Mutating a minibinder against a nitrate reductase

Target, a Bacteroidota nitrate reductase or one domain of it: MKNYFNKQVDSDSKEISIKIKQWVKTYFRLPDEGCVVMVSELTCADEGCPDIETVISILMKPEAKILKINKPTALIRIHDIQALGEKHLAENII

Starting binder, 94 residues: SLKKKSDEVADIMIELVKEANKISDTLTEKELEKLAKKSRKRIEKIVKNLSSKDFVLLAFNALVRVHKIMIREGGVKVTLSPDFKDTILEVANQ

Backbone model:
């Protein structure tokens, strides 16, 4: 827990974001062209609101798909993305 | 032009976000849902015939503008991922 709070922001945080994008591209079976993945982190600014969310936006025709995970970006694991990918693929099969 | 279409989509999304942020105990969720449905139909008409490349450019620009408004007016703090500059380049190379 304390280690990731003490990490150098640019180096370690960039590596995590790149991994998340790679996982999304893999587990959602996204094409190389015509598709971009955007990662952002939302923190509630209201006093006493502790919520932190990671928002993953998949920009691909016909509609941008927005994924929200109730975790800081640094805490996202591969199984979080795998689960979302399985749900995505199941929705498109039906 | 594509830029004009992207700005129009962004303006529609920003209007929806601002009305959603105004909705509190004094406004009905039914009125917000109606606005959201209207906004979705307007956006669908604007993007209907875009290529995949043009859709990605439009969606990225619109989302970036929405994120900026959420920071300024929406009571949230948004942190873009450290690789956001690489994401810009990826969109530009679509």
């Amino acid at each position: 827990m304390k280690n990731y709070f003490n990490k150098q922001v640019d180096s370690d945080s960039k590596e995590i974001s790149i991994k998340i994008k790679q996982w999304v591209k893999t587990y959602f079976r996204l094409p190389d062209e015509g598709c971009v993945v955007m990662v952002s982190e939302l923190t509630c600014a209201d006093e006493g609101c502790p919520d932190i969310e990671t928002v993953i936006s998949i920009l691909m025709k016909p509609e941008a798909k927005i994924l929200k995970i109730n975790k800081p970006t640094a805490l996202i694991r591969i199984h979080d993305i795998q689960a979302l990918g399985e749900k995505h693929l199941a929705e498109n099969i039906i | 032009s594509l830029k004009k279409k992207s700005d129009e989509v962004a303006d529609i999304m920003i209007e929806l976000v601002k009305e959603a942020n105004k909705i509190s105990d004094t406004l009905t969720e039914k009125e917000l849902e109606k606005l959201a449905k209207k906004s979705r139909k307007r956006i669908e008409k604007i993007v209907k015939n875009l290529s995949s490349k043009d859709f990605v450019l439009l969606a990225f620009n619109a989302l970036v503008r929405v994120h900026k408004i959420m920071i300024r007016e929406g009571g949230v703090k948004v942190t873009l991922s450290p690789d956001f500059k690489d994401t810009i380049l990826e969109v530009a190379n679509q």

The target's site comprises a helix bearing K14, K21 and K25, an exposed strand running from C35 to T43, and a neighboring surface around L59. The binder lays its own strand against the target's, with helices 3 and 4 on either side. All structures and binding effects here are model predictions, not experimental results.

Each design is compared with the working design, the best so far. Mutated residues belong to the binder, and the partners they touch belong to the target.

Design 1. Loop residue D83 touches K14, hydrogen-bonds to S17 and forms a salt bridge with K21, while F84 in helix 4 grazes M38. What do D83M and F84P do? Prediction: The design comes out far behind, with no reliable placement. Methionine cannot replace the charge pairing, and proline may disturb the helix.

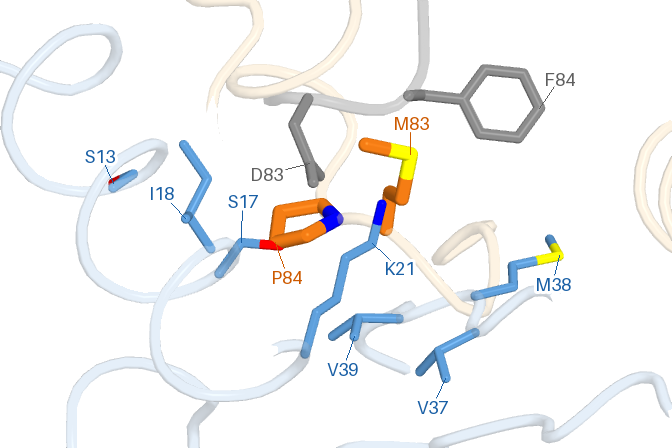
D83M and F84P overlaid on the earlier pose near target S17, K21 and M38, with old side chains gray, new ones orange and target residues blue. These views use one predicted model apiece and draw its polar contacts as dashes; some don't hold up in repeat predictions, and the text doesn't count them.

Design 2. K48 in helix 2 brushes K61, and strand residue V78 rests on L42. How do K48Y and V78A fare? Prediction: The modelled interface is about as good as before, and neither mutation is kept. Y48 still brushes K61, A78 only skims E41 and L42, and binder G75 loses its backbone bond to A45. These contacts seem dispensable here.

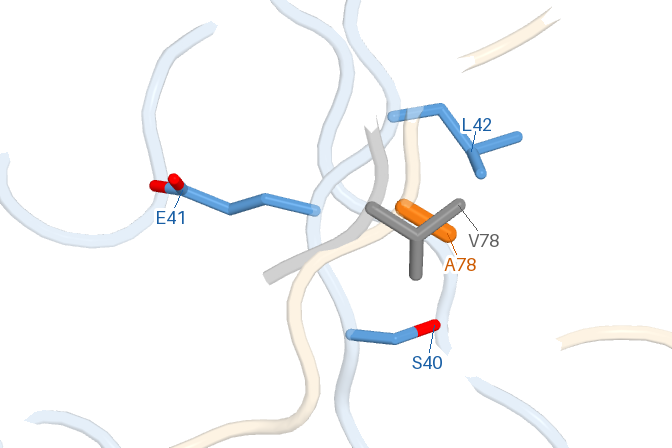
V78A beside target S40, E41 and L42.

Design 3. F60 in helix 3 lies against M38 and L59, and F84 sits at the edge of M38. What follows from F60Y and F84M? Prediction: The pair is computed to be strongly unfavorable, leaving the binding mode uncertain. A hydroxyl may suit this greasy patch poorly, though F84M could also be responsible.

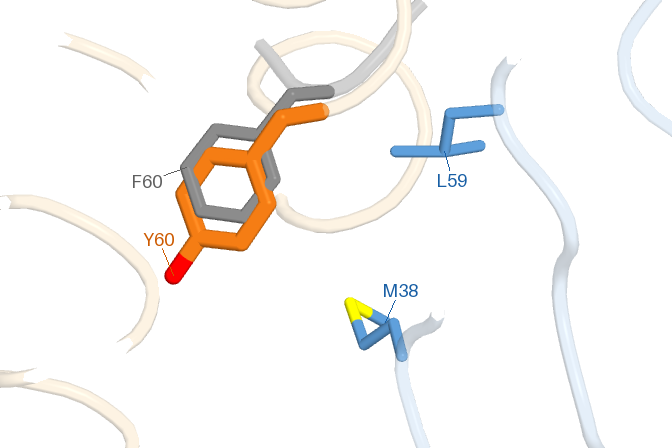
F60Y beside target M38 and L59.

Design 4. E90 in helix 4 pairs with K25 and touches V36. Terminal Q94 also touches V36 and hydrogen-bonds to the backbone of G34 and C35. What about E90D with Q94R? Prediction: The modelled interface deteriorates sharply, and no dependable pose emerges. Aspartate may fall short of K25, and arginine brings positive charge toward a lysine-rich face.

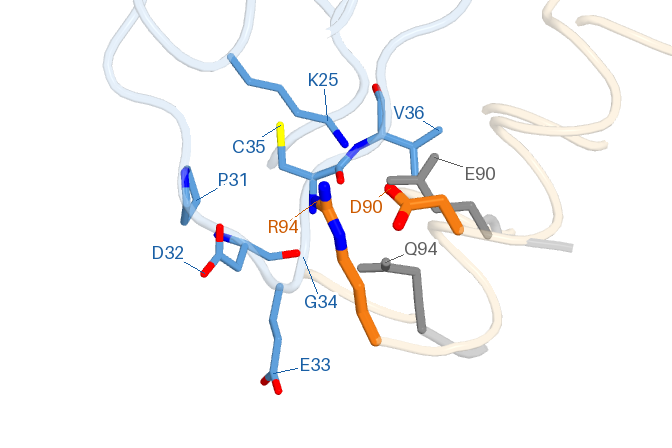
Q94R and E90D overlaid on the earlier pose near target K25, G34, C35 and V36.

Design 5. V56 in helix 3 sits on G34, V36 and L59, while strand residue V76 lightly meets T43 and A45. What happens with V56I and V76I? Prediction: This pair comes out ahead and becomes the working design. I56 keeps the same partners, and I76 also just reaches L42. Slightly larger hydrophobic side chains probably fill space better at one or both positions.

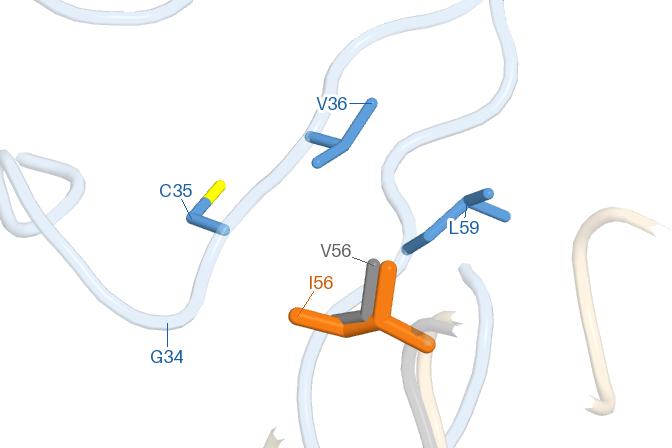
V56I beside target G34, V36 and L59.

Design 6. F55 in helix 3 covers M60 through E63, strand residue K77 makes a backbone bond with T43, and D83 engages K14, S17 and K21. How do F55L, K77Y and D83G fare? Prediction: They fall far behind, without a trustworthy pose. Losing the aromatic ring or the acid could each explain this.

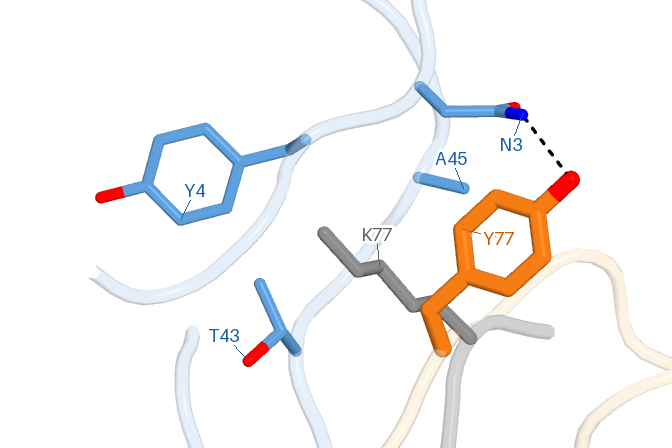
K77Y near target Y4, T43 and A45.

Design 7. F55 spans M60 through E63, F60 contacts M38 and L59, and loop residue P82 leans on S13 and K14. What comes of F55L, F60W and P82E? Prediction: The combination is computed to be very unfavorable, and its placement is unresolved. Tryptophan may crowd the patch, while the other mutations remove rings that lay against the target.

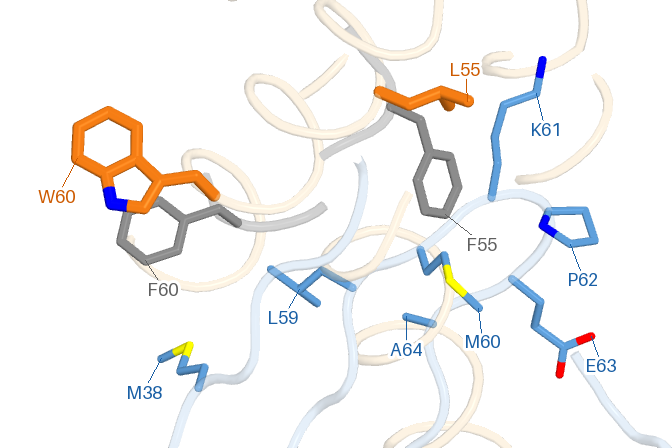
F55L and F60W overlaid on the earlier pose near target M38 and L59 through A64.

Design 8. T79 and S81 make backbone bonds with E41 and V39, respectively, with S81 adding another hydrogen bond to the V39 backbone. E90 pairs with K25. What do T79Y, S81Q and E90Y do? Prediction: The modelled interface deteriorates greatly, with no credible docking. Bulkier side chains may obstruct strand pairing, and tyrosine cannot keep the salt bridge.

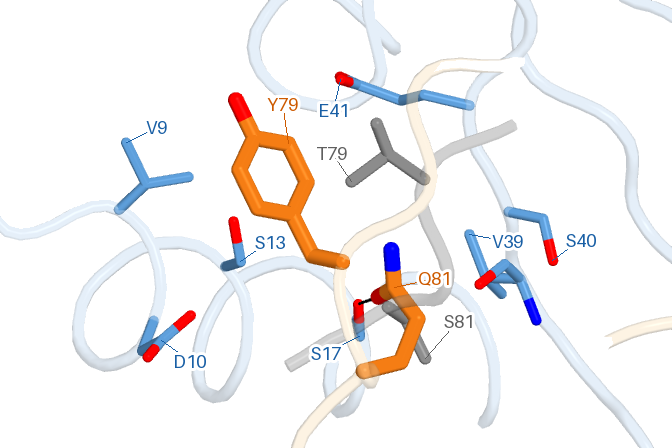
S81Q and T79Y near target S13, S17, V39 and E41.

Design 9. K68 in helix 3 has no stable partner, loop residue G75 grazes A45, and T87 in helix 4 hydrogen-bonds to K21. What results from K68E, G75Y and T87D? Prediction: The modelled interface improves, and all three enter the working design. D87 forms a salt bridge with K21, a plausible source of the gain, whereas E68 remains unpartnered and Y75 only grazes A45. Other contacts shift too: binder R40 pairs with E63 and binder F84 settles on M38, while binder H67 releases S40.

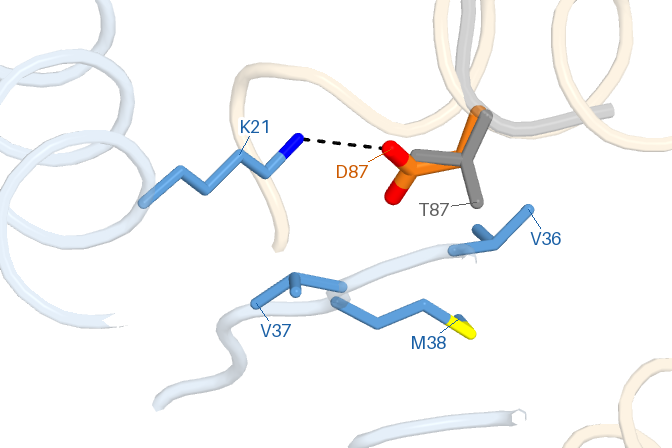
T87D beside target K21, V36, V37 and M38.

Design 10. I56 touches G34, V36 and L59, E68 has no steady contact, and P82 rests on S13 and K14. How does the binder respond to I56V, E68K and P82A? Prediction: It comes out behind. V56 loses L59, A82 retains only a faint touch on S13, and K68 finds no partner. Reduced packing is a likely cause.

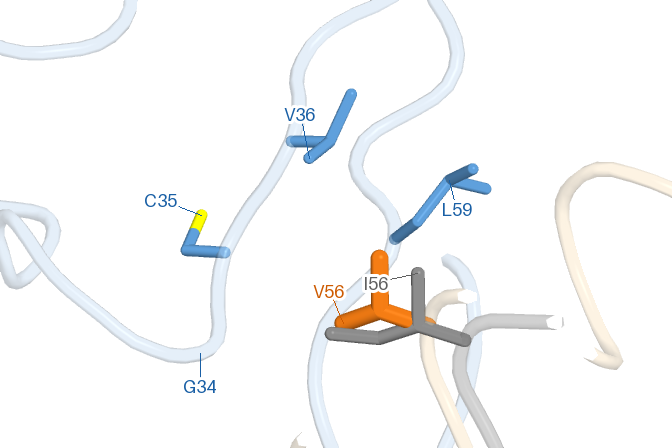
I56V beside target G34, V36 and L59.

Design 11. Strand residue L80 shares a backbone bond with E41, D83 bonds to S17 and K21, and F84 lies on M38. What about L80F, D83N and F84T? Prediction: The change is computed to be unfavorable. F80 keeps its bond and adds packing with S13, E41 and T73, but N83 holds only S17 and T84 leaves M38. The lost salt bridge and hydrophobic contact apparently outweigh the addition.

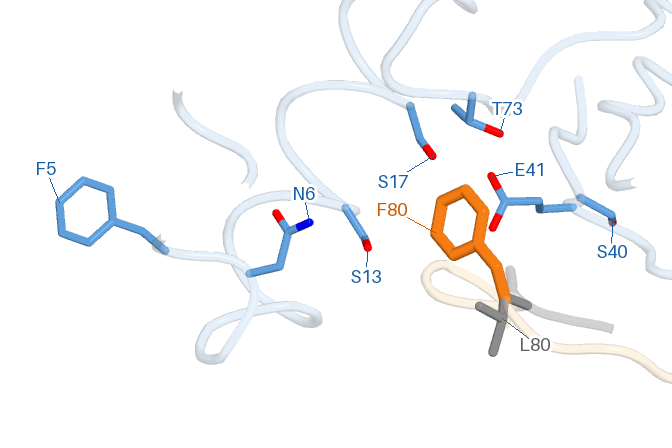
L80F near target S13, E41 and T73.

Design 12. E68 is unpartnered, L80 bonds to the E41 backbone, and P82 meets S13 and K14. What happens with E68Q, L80Q and P82Q? Prediction: The design ends up far behind, and the binder shifts. Q68 makes no lasting contact, Q80 merely brushes E41, and Q82 skims V39. Flexible polar residues may support this strand and turn less well.

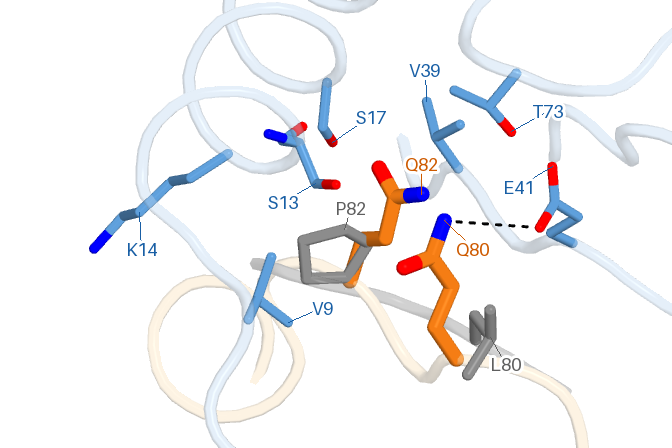
P82Q and L80Q near target S13, K14, V39 and E41.

Design 13. E68 and I71 in helix 3 lack steady partners, while D87 pairs with K21. How do E68I, I71M and D87N fare? Prediction: The modelled interface deteriorates. I68 and M71 gain no partners, and binder F84 loses M38. N87 hydrogen-bonds to K21 and the V37 backbone, but neutral bonds may be a poor substitute for the salt bridge.

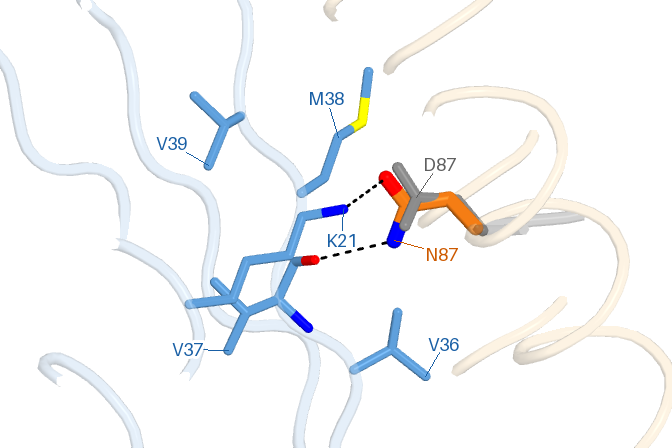
D87N beside target K21, V37 and M38.

Design 14. L63 in helix 3 contacts I66, E68 has no regular contact, and V91 in helix 4 rests on V36. What follows from L63P, E68K and V91I? Prediction: The set is computed to be highly unfavorable, with no convincing pose. A mid-helix proline is the natural suspect because it breaks backbone hydrogen bonding, though it is not tested alone.

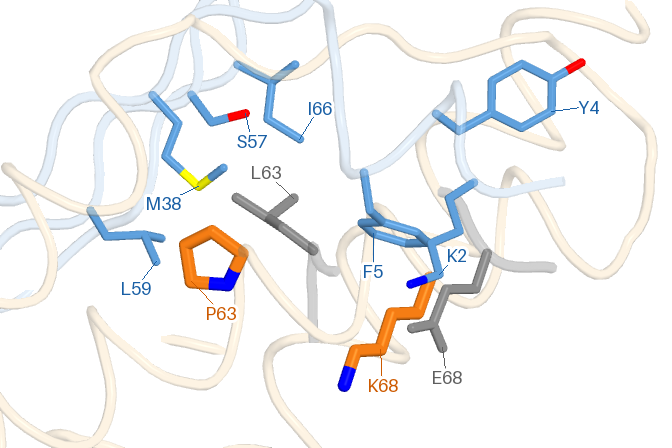
L63P and E68K near target M38, S57, L59 and I66.

Design 15. F55 stretches across M60 through A64, and A59, also in helix 3, lightly touches L59. What do F55D and A59W do? Prediction: The pair comes out far behind and cannot be placed reliably. Aspartate trades a broad nonpolar surface for a charge near target E63, and tryptophan may not fit.

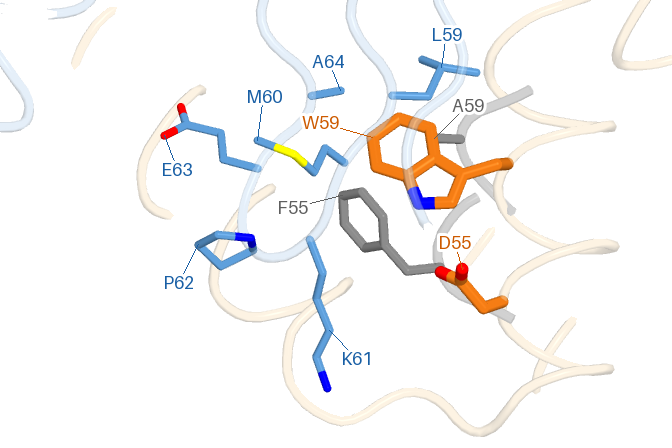
F55D and A59W overlaid on the earlier pose near target L59 through A64.

Design 16. R65 and M70 in helix 3 have no stable partners, and I76 lies against L42. What comes of R65E, M70A and I76K? Prediction: The modelled interface improves greatly, making this the working design. The binder shifts: E65 meets I66, A70 grazes L42, and K76 touches A45 and makes a backbone bond with T43. Binder F55 moves from M60 onto G34, V36 and L59, while binder R40 and L50 release E63 and K61. A better overall seating probably explains the gain, which cannot be assigned to one mutation.

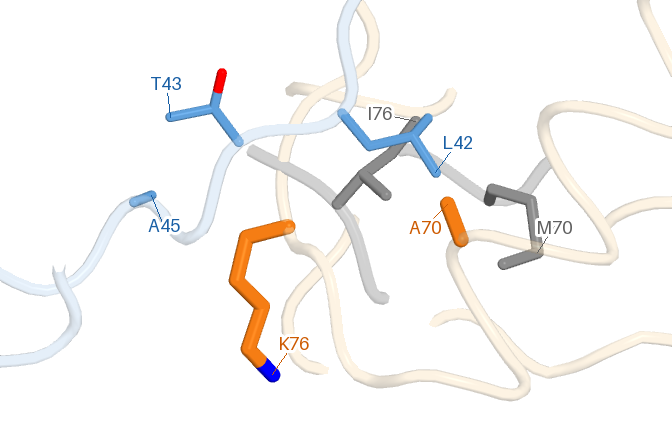
I76K and M70A near target L42, T43 and A45.

Design 17. E65 touches I66, A70 grazes L42, and Q94 hydrogen-bonds to the G34 backbone. How do E65Q, A70T and Q94N fare? Prediction: They come out far behind. None of the new residues holds a steady contact, and the binder shifts, returning its F55 from G34, V36 and L59 to M60 and P62. The previous seating seems to depend on at least one replaced residue.

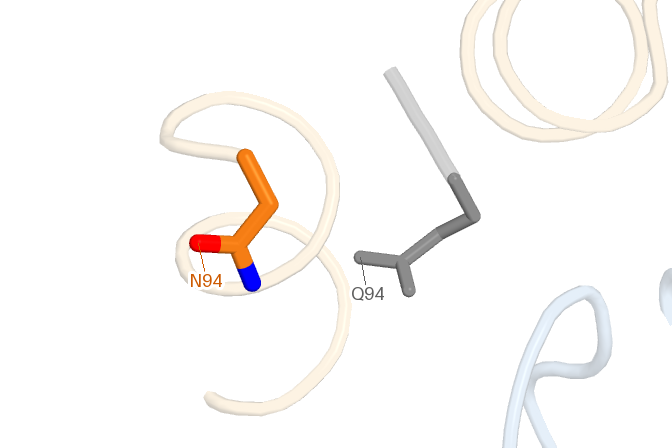
Q94N with the old binder overlaid on the new pose, where no target residue is close enough to be drawn.

Design 16 is the best overall, with a confidently modelled interface and a predicted standing far above the start. It carries V56I, R65E, K68E, M70A, G75Y, V76K and T87D.

Final binder: SLKKKSDEVADIMIELVKEANKISDTLTEKELEKLAKKSRKRIEKIVKNLSSKDFILLAFNALVEVHEIAIREGYKKVTLSPDFKDDILEVANQ

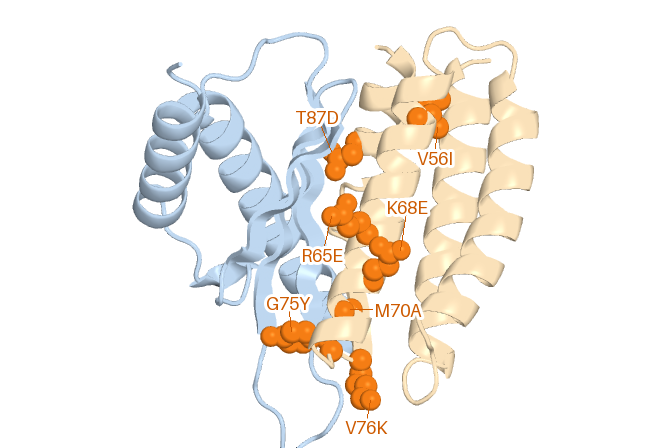
The final complex, with the target pale blue, the binder pale orange and side chains that differ from the start as orange spheres.

The predictions favor a binder that pairs its backbone with the target's strand, with binder positions 76, 77, 79 and 81 bonding to target V39, E41 and T43. Just beyond, they favor a small serine at 81 and a proline at 82 against target S13 and K14. The target's lysines call for acids: binder D86 faces K14, D83 and D87 face K21, E90 faces K25, and E73 faces K68.

Nonpolar surface supplies the rest. Binder F55 and V91 cover target V36, with F55 also reaching L59, while binder Y75 and V78 cover target L42. The favored seating also has glutamate at binder 65, alanine at 70 and glutamine at 94.

Since mutations come in groups, the cautions are inferences. The predictions argue against removing the acids that face the target's lysines, replacing binder F55, enlarging binder positions 59, 60 or 81, and putting proline into the interface helices.